# Side-chain replacements in a nanobody against a DMP19 family protein

The target, a DMP19 family protein from Faecalibacillus: MYLRLCDLCEYGYELDQINDYQINFWLVYNFNGETGNGGVEQFLYNCHDQVDITLQTLQDVHLENSTRYLAESKEICPEKIEMYSNDEITEKLNQKDDTYYDESERECNTFLLQYLKENKEHFMKES

The starting nanobody: QVQLQESGGGLVQAGGSLRLSCAASGTPFSFLIMGWYRQAPGKERELVAGINVIGSTKYADSVKSRFTISRDNAKNTVYLQMNSLKPEDTAVYYCAARRLSSDPYLYWGQGTQVTVSS

Backbone model:
Amino acid sequence: MYLRLCDLCEYGYELDQINDYQINFWLVYNFNGETGNGGVEQFLYNCHDQVDITLQTLQDVHLENSTRYLAESKEICPEKIEMYSNDEITEKLNQKDDTYYDESERECNTFLLQYLKENKEHFMKES
Amino acid sequence: QVQLQESGGGLVQAGGSLRLSCAASGTPFSFLIMGWYRQAPGKERELVAGINVIGSTKYADSVKSRFTISRDNAKNTVYLQMNSLKPEDTAVYYCAARRLSSDPYLYWGQGTQVTVSS
């Protein structure tokens, strides 16, 4: 169920009417997509401004493996640097990817499907 | 506790431009959904522009294409660039913030006056 992601995270008419369900979904979806495409190093670089809020969201929705994986990766590379500009950092991040990648990806995919099912009224278009 | 301080208001002639700034403190800025409201004399406070934690924006119809909201997380600051100003834009402009995934409590700045003369 991916069809309306480009329309997610819409505002109501007031800041307190913002659809947090759609923002939470997007943060997990984006973390999983970026990490799956280019490893966690890609996520840390491309999405630097969202790393901290993404980590908090993973923790809030109880994705333990993904939370640990991102937290440990952030400890390895806490500052924004160009991808592949430091071989030691890249090697350390790749080592974490080898161990945790399938677990975090599966965890995120399972969450995203269940979150849509449980909260579908928050993802349906207004008529 | 979130604290917001606006700046950049003032008097400007119609057709002119002004840039408002709002500095935030008290919580990580990257967790804040930010916006600008305005209140003209005798009118209800209205949302002018908002920007969420992933950078998506929304504008009131009356300001679309003339106003641009942006954020700089490195400076803990949200901006409102106001172009092609009209006398109808005269109002006190308030910075507002909300934390993602908490109660929809809004934090408010003290406001900055914008006056557009004809």

The site comprised acidic and hydrophobic residues on the target's helices, together with a loop from L15 to I18. The binder began with F31 against target D52, I53 and Q56, and I54 against target C9, W26 and L27. Its R98, L100 and S101 gathered around target D20.

Numbering is sequential along each chain rather than by an antibody scheme, and all replacements are in the binder. Every structure and outcome here was computed, not measured in a laboratory.

## Trial 1: F31E, T57F and K58I

Once F31E, T57F and K58I were introduced, the binder was predicted to bind far more loosely, with no reliable pose. F31 had packed beside target D52, which might repel a glutamate. K58 had rested on target Y11 and T57 had grazed it, so either of their replacements could also have contributed.

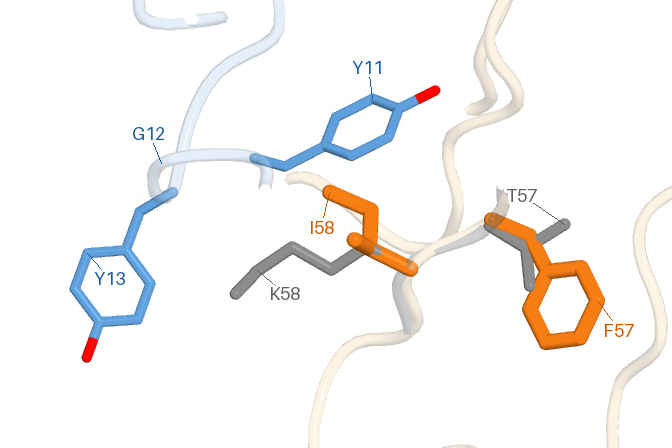
K58I and T57F overlaid on the earlier pose near target Y11, G12 and Y13, with old side chains gray, new ones orange and target residues blue. Here and below, any dashes link polar atoms that lie close in one sampled model; the text counts only contacts that most of the models share.

## Trial 2: F31K and R98I

With F31K and R98I in place, predicted binding fell steeply, and the binder's position became uncertain. R98 had formed a salt bridge with target D20 and a hydrogen bond to the target's L15 backbone. Isoleucine's side chain can supply neither, while lysine at 31 gave up an aromatic packing surface.

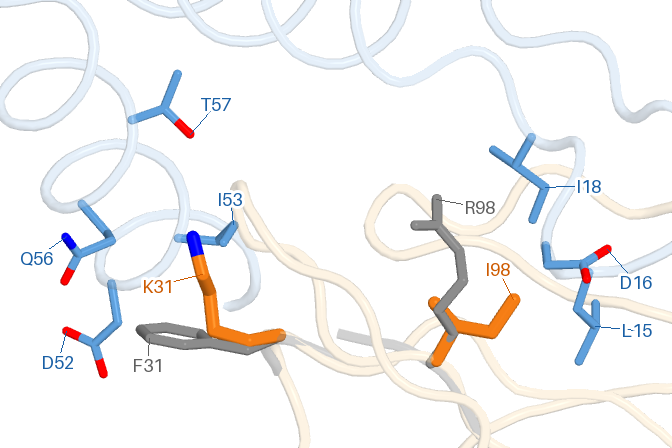
F31K and R98I overlaid on the earlier pose near target L15, D16, D52 and I53.

## Trial 3: F31D and S101D

The predicted affinity conferred by F31D and S101D trailed far behind that of the starting design, and no dependable pose emerged. S101 had hydrogen-bonded to target N24 and, through its backbone, to target D20. Both aspartates replaced residues next to target acids, making repulsion a plausible cause.

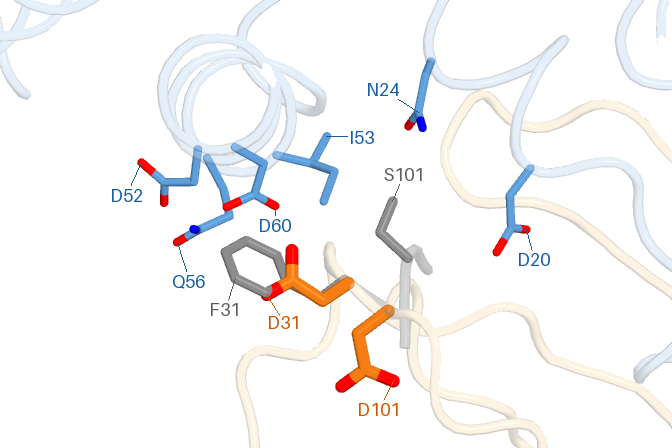
F31D and S101D overlaid on the earlier pose near target D20, N24 and D52.

## Trial 4: S30T, F31T and S101G

The computed binding outcome for S30T, F31T and S101G, compared with the starting design, was a gain. T30, like serine, only brushed the target. T31 kept the packing on target D52 and I53 but lost Q56. G101 gave up the bond to target N24 while keeping the backbone bond to D20.

The pose shifted. Binder K58 reached target Q17 and binder N73 hydrogen-bonded to target D49, while the binder's I33, Y37 and P104 each lost a contact with the target loop. Smaller residues at 31 and 101 may have allowed this reseating, though neither was tested alone. All three replacements were carried forward.

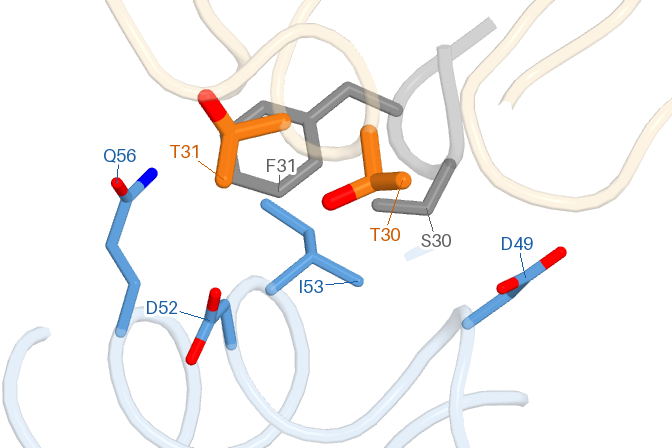
F31T and S30T near target D49, D52, I53 and Q56.

## Trial 5: P28H, S56F and K58T

The P28H, S56F and K58T variant showed greatly reduced binding in the model. F56 packed on target I18 but forfeited serine's hydrogen bond to the target's D16 backbone. T58 lay against target D16 and Q17, and H28 lost proline's faint touch on target D52. The added packing may have been a poor exchange for the hydrogen bond.

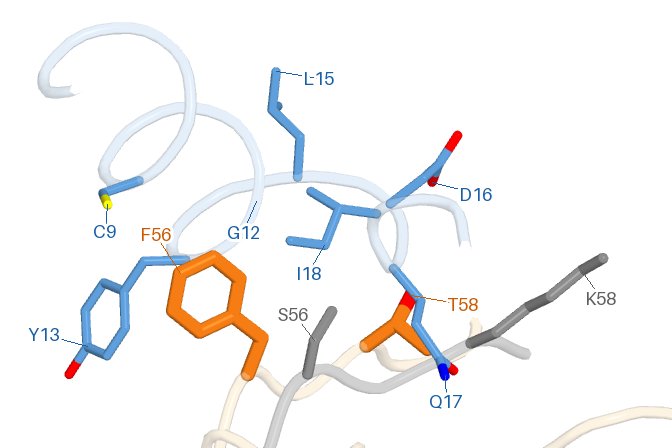
K58T and S56F near target D16, Q17 and I18.

## Trial 6: G50K, S56M and R98H

G50K, S56M and R98H were evaluated together, and the prediction was strongly unfavorable, with no settled pose. Lysine added bulk where G50 had skimmed target Q17. Methionine removed the hydroxyl at 56, and histidine, short and mostly uncharged, was unlikely to sustain R98's salt bridge to target D20.

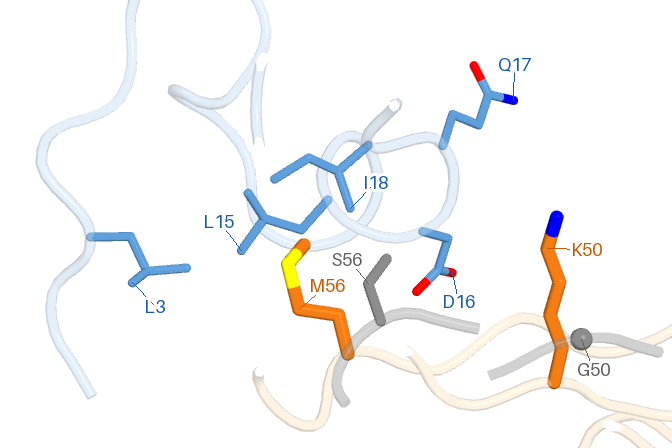
S56M and G50K near target L15, D16, Q17 and I18.

## Trial 7: N52L and I54L

Once N52L and I54L were made, the binder was expected to hold the target much more loosely, and it could not be placed reliably. N52 had packed on target I23, and I54 on target W26. Leucine would seem to suit both hydrophobic partners, so the contacts did not explain the result.

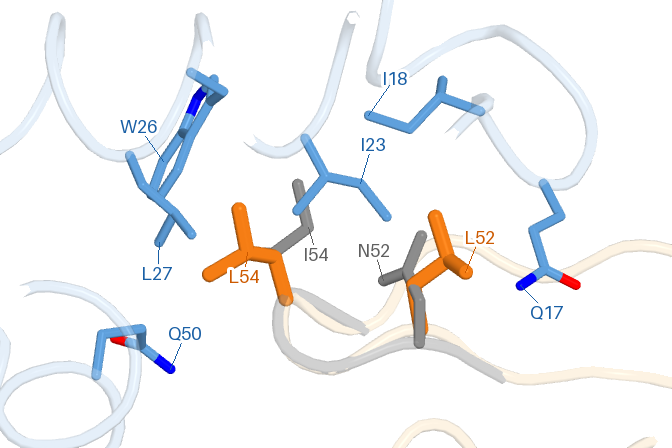
I54L and N52L overlaid on the earlier pose near target I23, W26 and L27.

## Trial 8: N52H and G101Y

With N52H and G101Y in place, modelled binding dropped sharply and the pose was unresolved. Rings replaced a compact residue against target I23 and a glycine whose backbone bonded to target D20. Either might have crowded this helix.

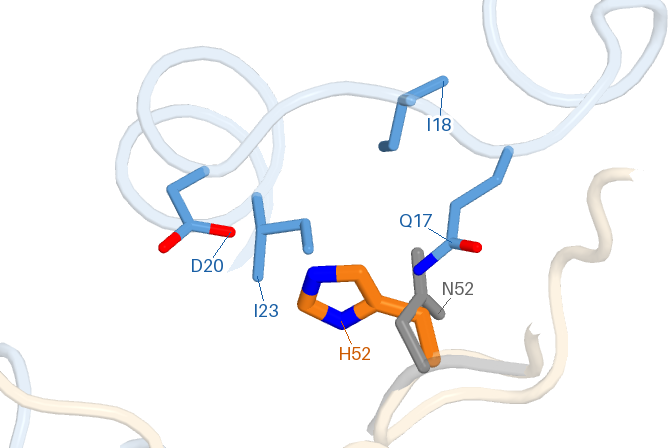
N52H overlaid on the earlier pose near target I18, D20 and I23.

## Trial 9: T31I, I54L and K58N

The expected affinity conferred by T31I, I54L and K58N fell well short of that of the best design so far. I31 kept target I53 but lost D52. L54 extended its packing from target W26 to I23 and L27, and N58 traded packing on target Q17 for a bond to the Y13 backbone.

The pose moved, bringing binder I33, R98 and L106 into contact with the target loop but breaking binder N73's bond to target D49. The extra contacts did not translate into stronger predicted binding.

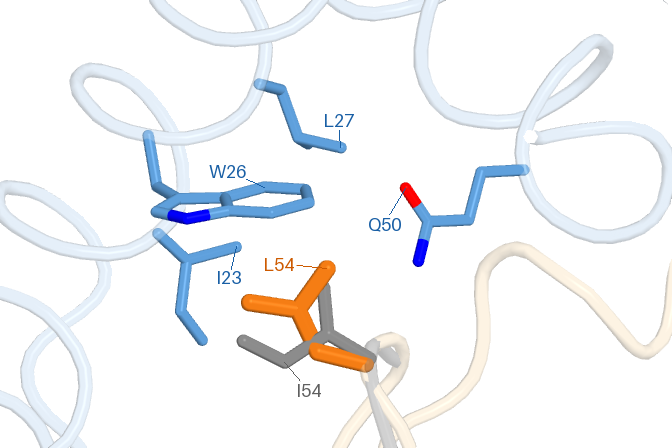
I54L near target I23, W26 and L27, with the old binder overlaid on the new pose.

## Trial 10: K58N and P104R

For K58N and P104R, the predicted outcome against the best design so far was a gain. N58 packed on target Q17 as lysine had, and neither residue at 104 made lasting contact. The pose shifted, however: binder I54 gained target Y13 and I18, and binder S56 bonded to the target's L15 backbone. Any benefit was probably indirect, through this new seating. Both replacements were kept.

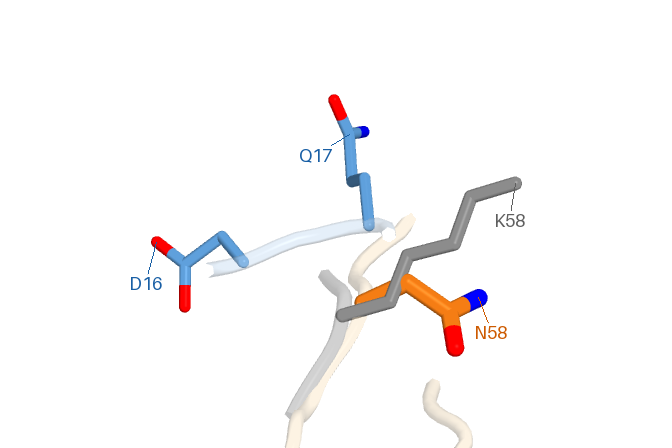
K58N beside target D16 and Q17.

## Trial 11: T57I, L100R and G101T

The T57I, L100R and G101T variant showed much weaker predicted binding and no trustworthy pose. T57 had hydrogen-bonded to target D16 and paired backbones with Q17, and isoleucine lacks its hydroxyl. Arginine put a charge where L100 had packed on target D20, I23 and I53, while threonine added a branch at 101, beside target D20.

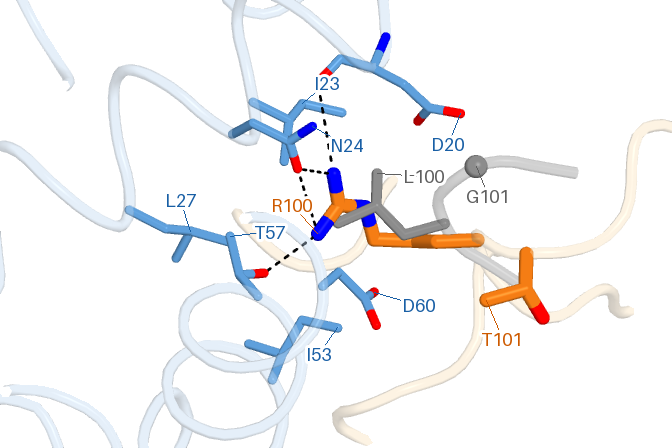
L100R and G101T near target D20, I23, N24 and I53.

## Trial 12: P28T and D103E

P28T and D103E were assessed for their effect on binding, and the prediction was about neutral. T28 packed on target D52, which proline had only grazed, while position 103 had no lasting contact with either acid. The pair was not carried forward.

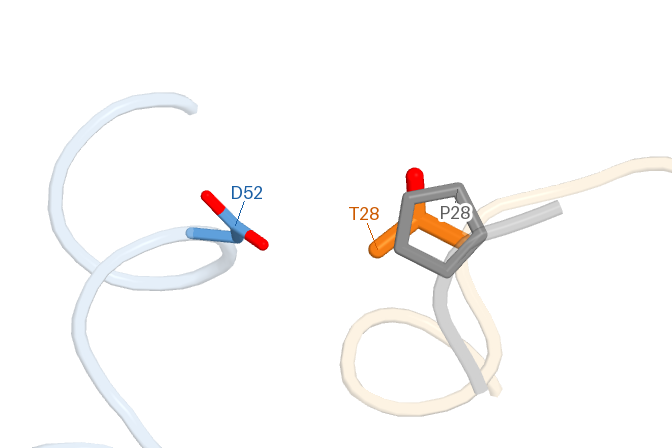
P28T beside target D52.

## Trial 13: I54F and R98K

Once I54F and R98K were introduced, the binder was predicted to bind far less tightly, without a clear pose. I54 had fitted among target Y13, I18 and W26, where a ring may have been too large. Lysine preserved the charge at 98 but lacked arginine's reach and forked head for engaging target D20.

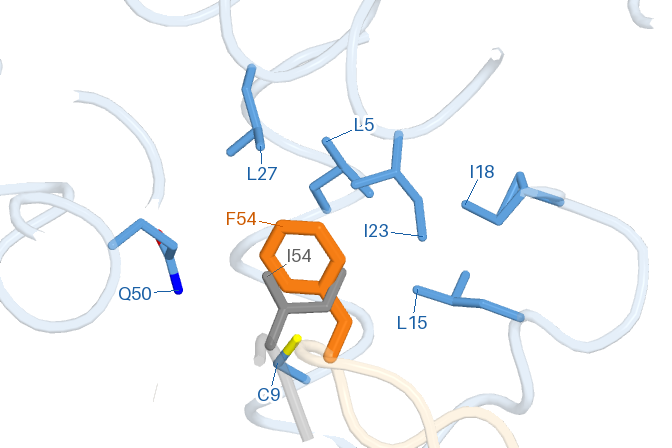
I54F near target L15, I18, I23 and L27.

## Trial 14: R98E, L100M and G101F

With R98E, L100M and G101F in place, computed binding fell heavily, leaving the pose in doubt. Glutamate replaced target D20's salt-bridge partner with a like charge. Methionine altered the shape offered to target I23 and I53, and phenylalanine added bulk where glycine's backbone had bonded to D20.

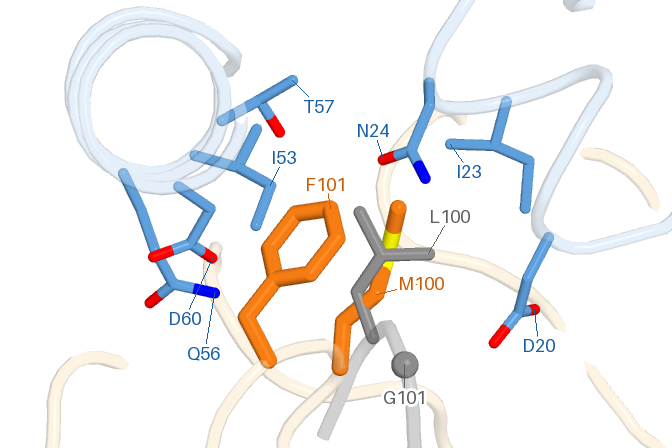
L100M and G101F overlaid on the earlier pose near target D20, I23 and I53.

## Trial 15: V53H, R98Y and L100Y

The modelled affinity conferred by V53H, R98Y and L100Y lay far below that of the best design so far, and no convincing pose was found. V53 and L100 had both packed on target I53, which may not accommodate larger, more polar rings. Tyrosine at 98 also removed the charge that had paired with target D20.

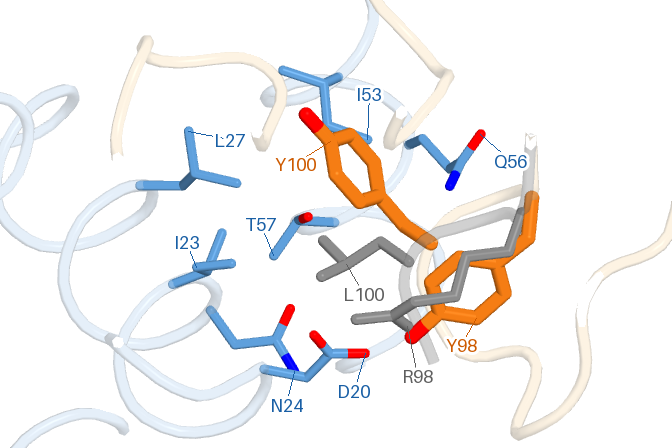
L100Y and R98Y overlaid on the earlier pose near target D20, I23 and I53.

## Trial 16: P28T and S102E

The predicted outcome for P28T and S102E, relative to the best design so far, was a gain. T28 again packed on target D52, and E102, like serine, only brushed target D20. Since P28T had made little difference alongside D103E, either S102E helped or D103E had masked a benefit; the contacts could not distinguish these. Both replacements were kept.

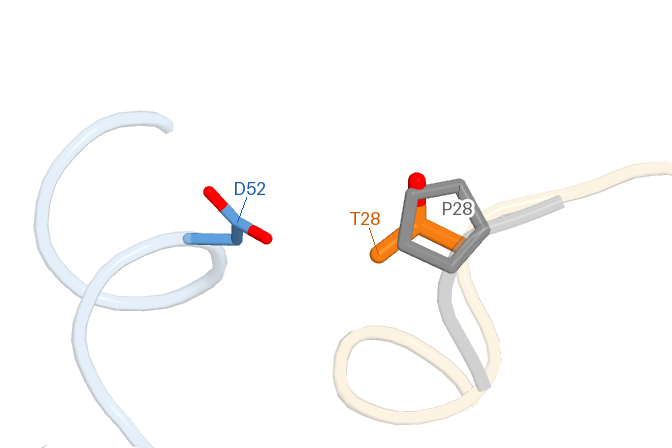
P28T beside target D52.

## Trial 17: I54L and L100Y

The I54L and L100Y variant showed markedly reduced binding in the prediction. Y100 retained leucine's packing and added hydrogen bonds to target D20, N24 and Q56. L54 kept target W26 and gained I23, but lost Y13, I18 and L27. Binder V53 and T57 also lost their backbone bonds to target Q50 and Q17, and binder N73 its packing on target D49. Local additions apparently came at the expense of the wider fit.

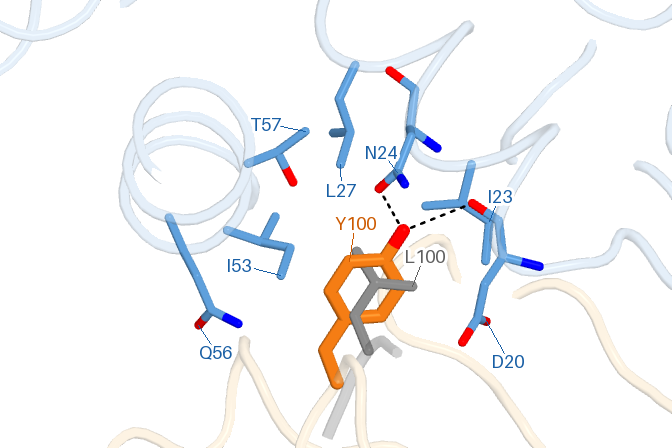
L100Y near target D20, I23, N24, I53 and Q56.

## The resulting design

The best design overall came from trial 16: QVQLQESGGGLVQAGGSLRLSCAASGTTFTTLIMGWYRQAPGKERELVAGINVIGSTNYADSVKSRFTISRDNAKNTVYLQMNSLKPEDTAVYYCAARRLGEDRYLYWGQGTQVTVSS

It carried P28T, S30T, F31T, K58N, S101G, S102E and P104R. Its interface was modelled with confidence, and its predicted binding was far stronger than that of the start.

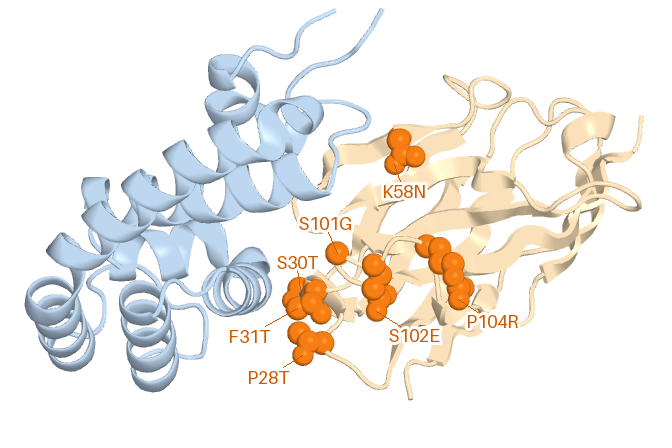
The final complex, with the target pale blue, the binder pale orange and the changed side chains as orange spheres.

## What the target wants from a binder

The predictions favored arginine at binder position 98 to pair with target D20, leucine at 100 to cover target I23 and I53, and glycine at 101 with its backbone bonded to D20. In CDR2, they favored isoleucine at 54 among target Y13, I18, W26 and L27, with compact N52 and V53 against target I23 and I53. Small polar residues at binder positions 56 to 58 followed the target loop, chiefly bonding to its backbone at L15 and Q17. Binder threonines at 28 and 31 lay against target D52, and framework N73 bonded to target D49.

The predictions disfavored charge at binder position 31, bulk at 56 or 101, and every replacement tried at 52, 54, 98 or 100, even conservative ones. Because replacements always came in groups, these preferences remain inferences. Together they suggest preserving the close fit of CDR2 and CDR3 rather than adding contacts with larger side chains.